# Sequence changes in a minibinder against a Saprospira DUF7793 domain-containing protein

The target was a DUF7793 domain-containing protein from Saprospira.

Target sequence: MNTEKIDESGQFEFWLEERNILIIRLVDKEGGKEIGAEDARHSLLVQKRLYKKLGQKLLILGNLGELSKINKAAKEFAKSNEGQAINKYTLAYALIAPNRLNRMVGNMLSKIFRRSYPIKMFTSEEKAINWLLEQRTNQEMAN

Starting minibinder: MEEEKKKFKKEAKKIVKKLFKLLDDEELREMYDVLDNKGLEDFEKYLTGDNEPVGAAGEVLKDLANEYGINKKEMIKLTYEISKEVKKERE

Folding the sequences together gives this model.
Amino acid sequence: MNTEKIDESGQFEFWLEERNILIIRLVDKEGGKEIGAEDARHSLLVQKRLYKKLGQKLLILGNLGELSKINKAAKEFAKSNEGQAINKYTLAYALIAPNRLNRMVGNMLSKIFRRSYPIKMFTSEEKAINWLLEQRTNQEMAN
Amino acid sequence: MEEEKKKFKKEAKKIVKKLFKLLDDEELREMYDVLDNKGLEDFEKYLTGDNEPVGAAGEVLKDLANEYGINKKEMIKLTYEISKEVKKERE
């Protein structure tokens, strides 16, 4: 799988996979640092920029199971009108959750965001990618 | 059955420990207030309601309880006691 790193915040790395899947993962794989409003805002800006570049809503793969604390400011940003702009940019969002604790983090993330796109958890990156590509195919076939 | 409850408790404790690490300071104070001052009925509402991220843990705990054949009422009671135990360990 051919990927290119396109951005990084203090907490998140952003990679573009060759089929135009945006991969978001933690800079610190052990999740040592608290997620703040600046991290959330930066992520939104990366997504907005990529949305404009591709001219279509994004397929996103999140490998965020080792996420640590998300502070109040980040949650408030996610719920704000500004943060809710993610709904304009996203077609589908897959989360990697290979174990029970990772699934709890994925459930938490799903509840923080008020969203208009499908979000689904997978134990396998391969299955997650296939599901994302299916969402794109389904949209393209909806004439 | 006592053996299923023991297995549930062991795994549920891991879930509660992770939950407490995910909670921000305000959320943790709220959890502690429920555990110290509100009792089992309010804990149930807190665990099974739409409270983020506590609700996310509640969903995982429900799935775990189903795996071991633990009914909802017993799951709530056991989780409440485990949460008090984890709170003590963190103090």

All structures and binding effects described here were computed, and confirming them would take experiments.

## M to S at position 1

The binder's N-terminal M1 made no steady target contact. The mutant was predicted to bind about as strongly as the baseline, the starting design. S1 was equally uninvolved, and the change was dropped.

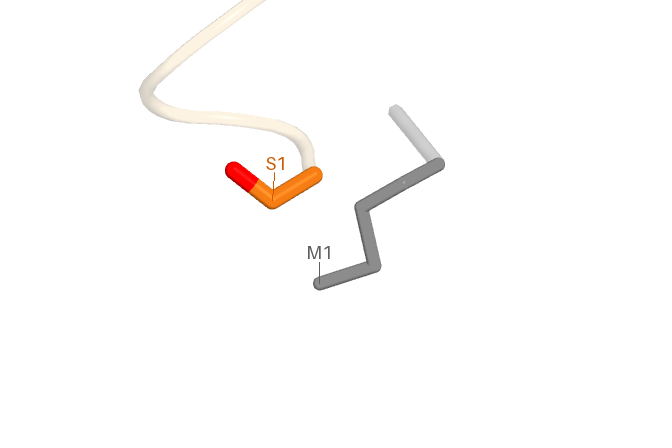
M to S at position 1, with the old side chain gray, the new one orange and no target residue (blue in these close-ups) near enough to draw. The close-ups each come from a single predicted structure, whose polar contacts are dashed; only those that persist from model to model count as bonds in the text.

## V to I at position 34 and T to S at position 79

Binder V34 (helix 2) and T79 (helix 5) lay outside the interface. In the computational screen, the pair left binding about the same. Neither new residue engaged the target, although binder E59 lost its hydrogen bond to target N107. Neither change was kept.

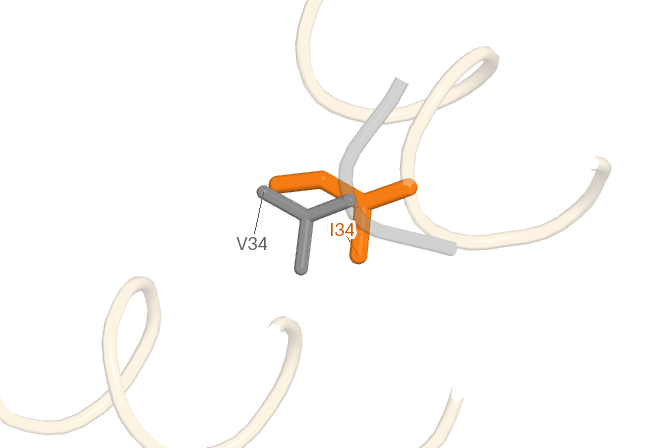
V to I at position 34, with no target residue close enough to draw.

## L to R at position 64

L64, in binder helix 4, packed against target R100. The predicted outcome was a large loss of binding, with no reliable bound structure. Placing a positive charge beside R100 probably caused repulsion, so L64 stayed.

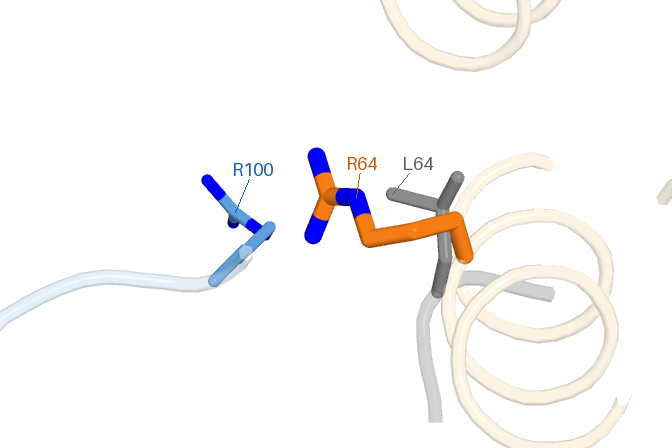
L to R at position 64, with target R100.

## D to W at position 24 and V to L at position 60

Binder loop residue D24 rested against target K69 and formed a salt bridge with K75, while V60 (helix 4) packed against target R100 and M104. Much weaker binding was predicted, and the complex could not be modelled confidently. Lost charge pairing, crowding by larger side chains, or both could have been responsible. The pair was discarded.

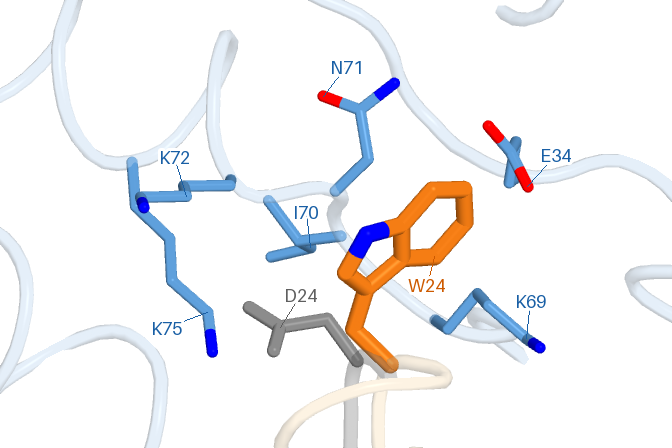
D to W at position 24, with target E34, K69, I70, N71, K72 and K75.

## I to E at position 15 and A to D at position 56

Binder I15 (helix 1) lay against target R100, and A56 (helix 4) against target N107 and M108. This mutant was expected to bind far less strongly than the baseline, and its placement was uncertain. Burying a carboxylate at either packing site may have been costly. Neither change was retained.

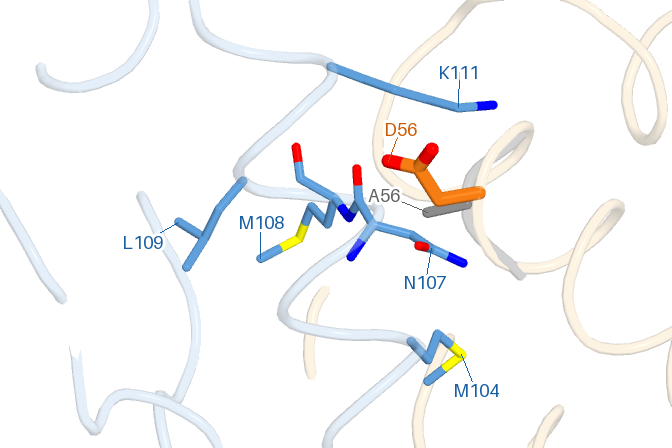
A to D at position 56, laid onto the earlier design's pose, with target M104, N107, M108, L109 and K111.

## K to W at position 21

K21, in binder helix 1, only grazed target K69. The screen predicted sharply weakened binding. W21 packed against target S68 and the backbone of binder L23 hydrogen-bonded to K69, but binder L22 lost contact with target M108. The bulky ring may have disturbed this neighboring hydrophobic packing, and it was not kept.

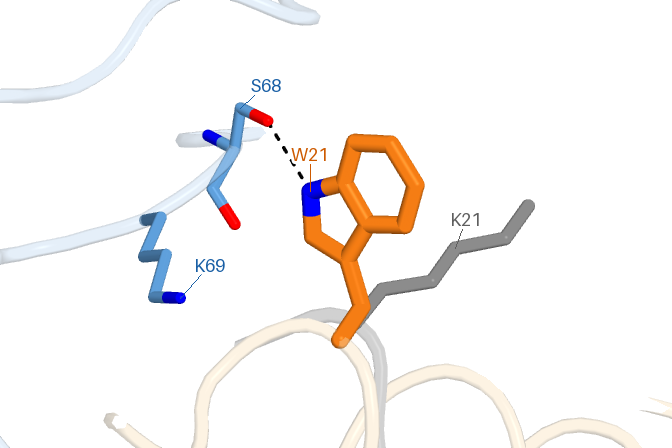
K to W at position 21, with target S68 and K69.

## E to F at position 27

E27, in binder helix 2, formed a salt bridge with target K75. The computed result was a large drop in binding, without a dependable bound structure. Phenylalanine could not replace the charge pairing, which likely explained the loss. E27 stayed.

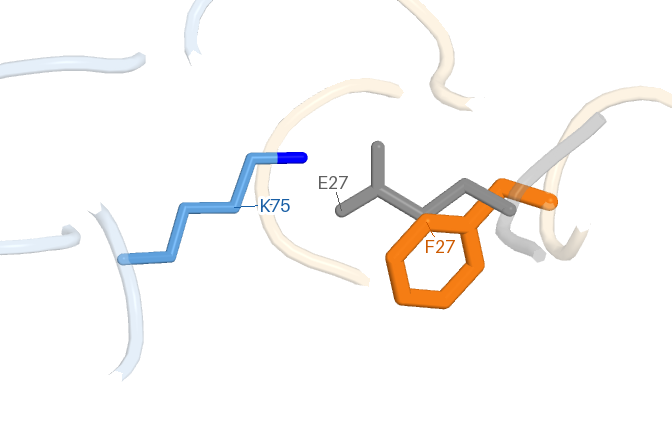
E to F at position 27, with target K75.

## I to L at position 15 and G to E at position 55

Binder I15 packed against target R100, and G55 (helix 4) scarcely reached target K111. Binding was predicted to improve. L15 contacted both R100 and L101, E55 packed against K111 and formed a salt bridge with it, and binder D24 gained contact with target N71. Broader packing and charge pairing may both have helped, but their contributions were not separated. This mutant became the baseline.

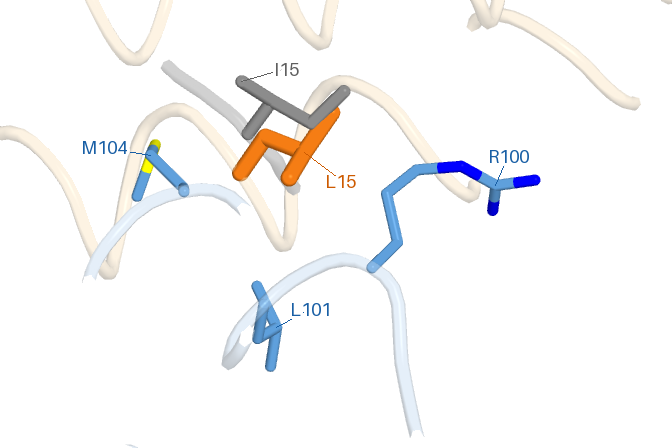
I to L at position 15, with target R100, L101 and M104.

## P to A at position 53

P53, in binder helix 4, packed against target M108. The mutant was predicted to bind more strongly than the baseline. A53 kept the same partner, so contacts did not explain the gain; alanine may have better suited the local helical backbone. The change was added to the baseline.

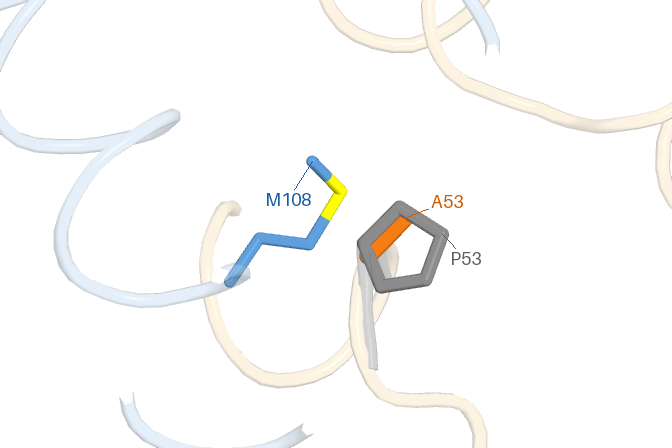
P to A at position 53, with target M108.

## V to I at position 16 and E to H at position 30

Binder V16 (helix 1) and E30 (helix 2) had no steady target partners. The screen found essentially no effect on predicted binding. I16 and H30 also stayed clear of the target and were not carried forward.

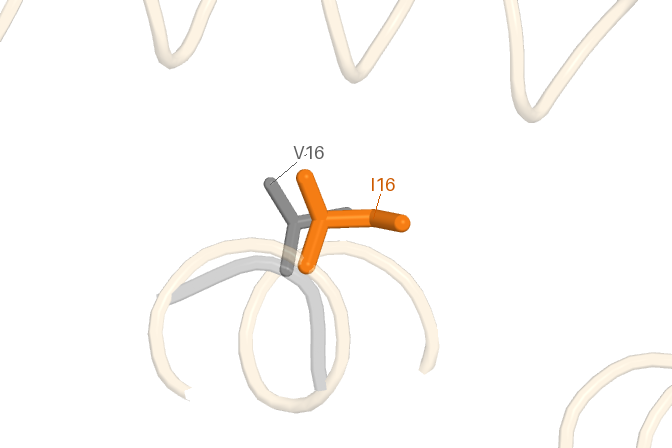
V to I at position 16, with no target residue close enough to draw.

## K to E at position 77

K77, in binder helix 5, sat away from the interface. The predicted outcome was no real change in binding. E77 found no target partner, which probably made the charge reversal immaterial, and the baseline stood.

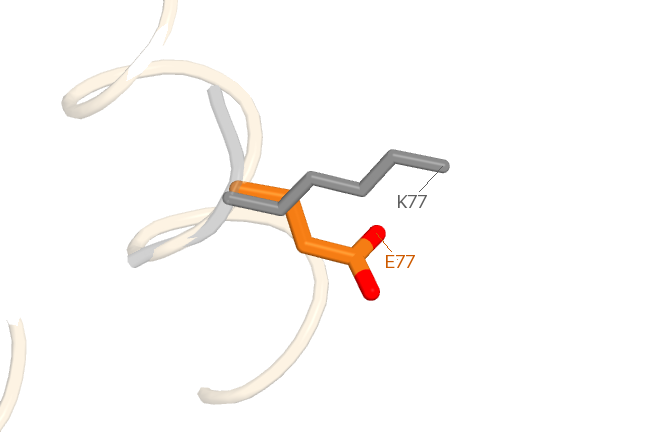
K to E at position 77, with no target residue in drawing range.

## L to N at position 64

Binder L64 still lay against target R100. Weaker binding was predicted. N64 hydrogen-bonded to R100, and binder L22 gained contact with target M104, but these apparently did not compensate for losing leucine's nonpolar packing. L64 was retained.

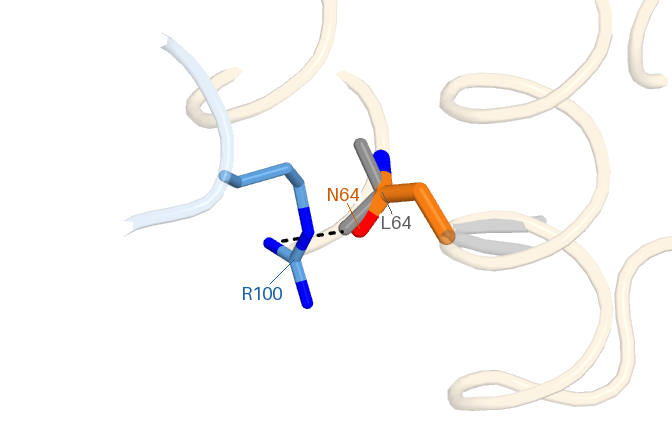
L to N at position 64, with target R100.

## K to Y at position 72 and S to A at position 83

The binder's K72 and S83, both in helix 5, lacked steady target contacts. The mutant was expected to bind about as well as the baseline. Both positions stayed outside the interface, although binder A56 gained contact with target K111. The pair was dropped.

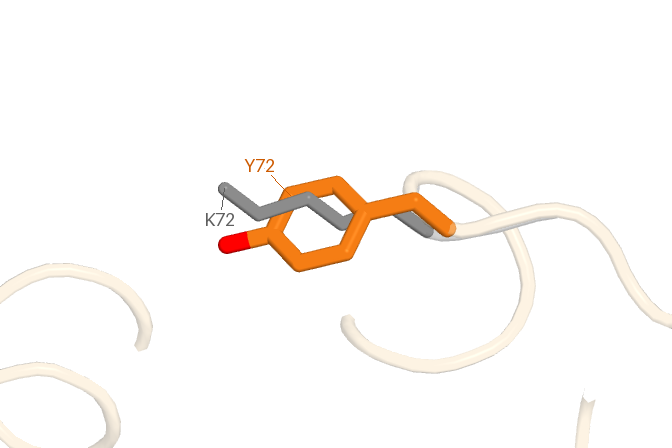
K to Y at position 72, with no target residue close enough to draw.

## L to Y at position 15 and L to N at position 22

In binder helix 1, L15 packed against target R100 and L101, and L22 against target S68, V105 and M108. Computed binding fell steeply. Y15 kept the same partners. N22 hydrogen-bonded to the backbone of target S68 and I70, contacted K69 and M108, and bonded through its own backbone to K75, but left V105. Binder D24, D25 and E26 lost their salt bridges to target K75, K69 and K72, respectively. The polar N22 may have shifted this acidic stretch, though a role for Y15 could not be excluded. Both leucines stayed.

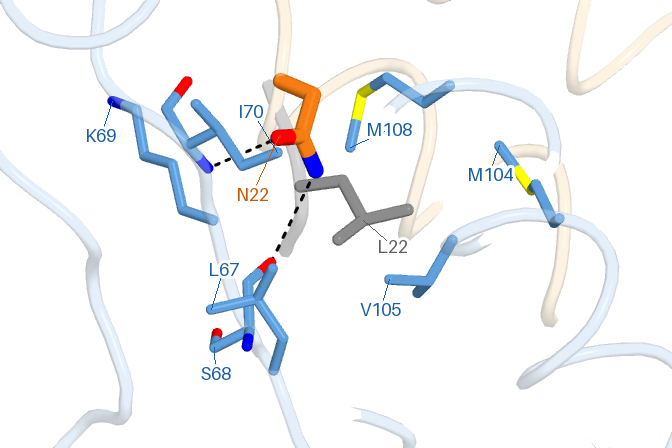
L to N at position 22, with target L67, S68, K69, I70, M104, V105 and M108.

## E to D at position 26

E26, in binder helix 2, paired with target K72. Predicted binding was essentially unchanged. D26 preserved the salt bridge, suggesting that charge mattered more than length here. The baseline kept E26.

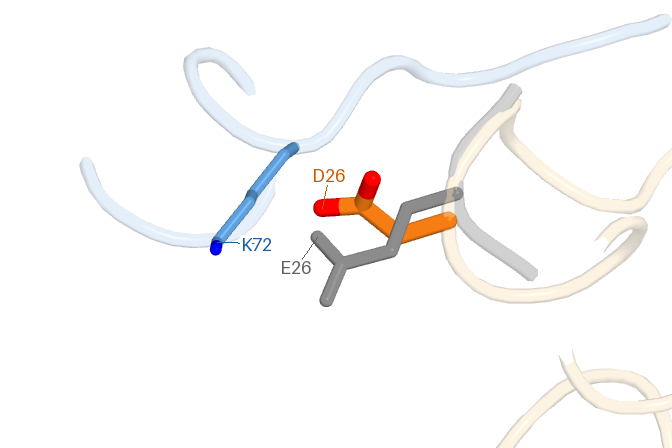
E to D at position 26, with target K72.

## E to Y at position 67

E67, in binder helix 4, formed a salt bridge with target R100. The mutant was predicted to bind less strongly. Y67 only brushed R100, so the ring apparently offered little in place of the charge pair. The change was discarded.

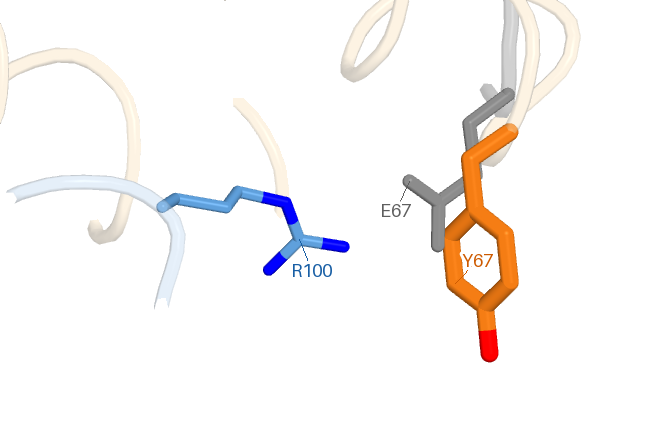
E to Y at position 67, with target R100.

## The best design

The best design carried I to L at position 15, P to A at position 53 and G to E at position 55. It was predicted to bind far more strongly than the starting design, with a confidently modelled interface.

Final sequence: MEEEKKKFKKEAKKLVKKLFKLLDDEELREMYDVLDNKGLEDFEKYLTGDNEAVEAAGEVLKDLANEYGINKKEMIKLTYEISKEVKKERE

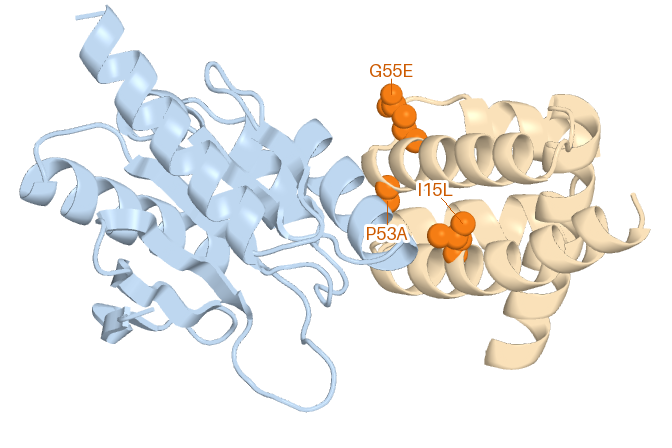
The final complex, with the target pale blue, the binder pale orange and side chains differing from the start as orange spheres.

## What the target favored

The predictions favored a nonpolar center flanked by acidic residues. Binder L15, L22, V60 and L64 covered target L101, M104, V105, M108 and the side chain of R100, while the small A53, A56 and A57 fitted against M104 and M108. Binder K18 also packed against target L101 and M104.

Around this center, carboxylates matched the target's positive charges: binder E11 and E67 at R100, D24 and E27 at K75, D25 at K69, E or D at position 26 at K72, E52 at K79, and E55 and E59 at K111.

The predictions argued against R or N at binder position 64, aromatics at positions 27 and 67, and W at position 21. Paired changes also suggested, less conclusively, avoiding added bulk or polarity at the central packing sites and keeping D24 acidic. Changes away from the interface, including those in helix 5, offered no predicted benefit.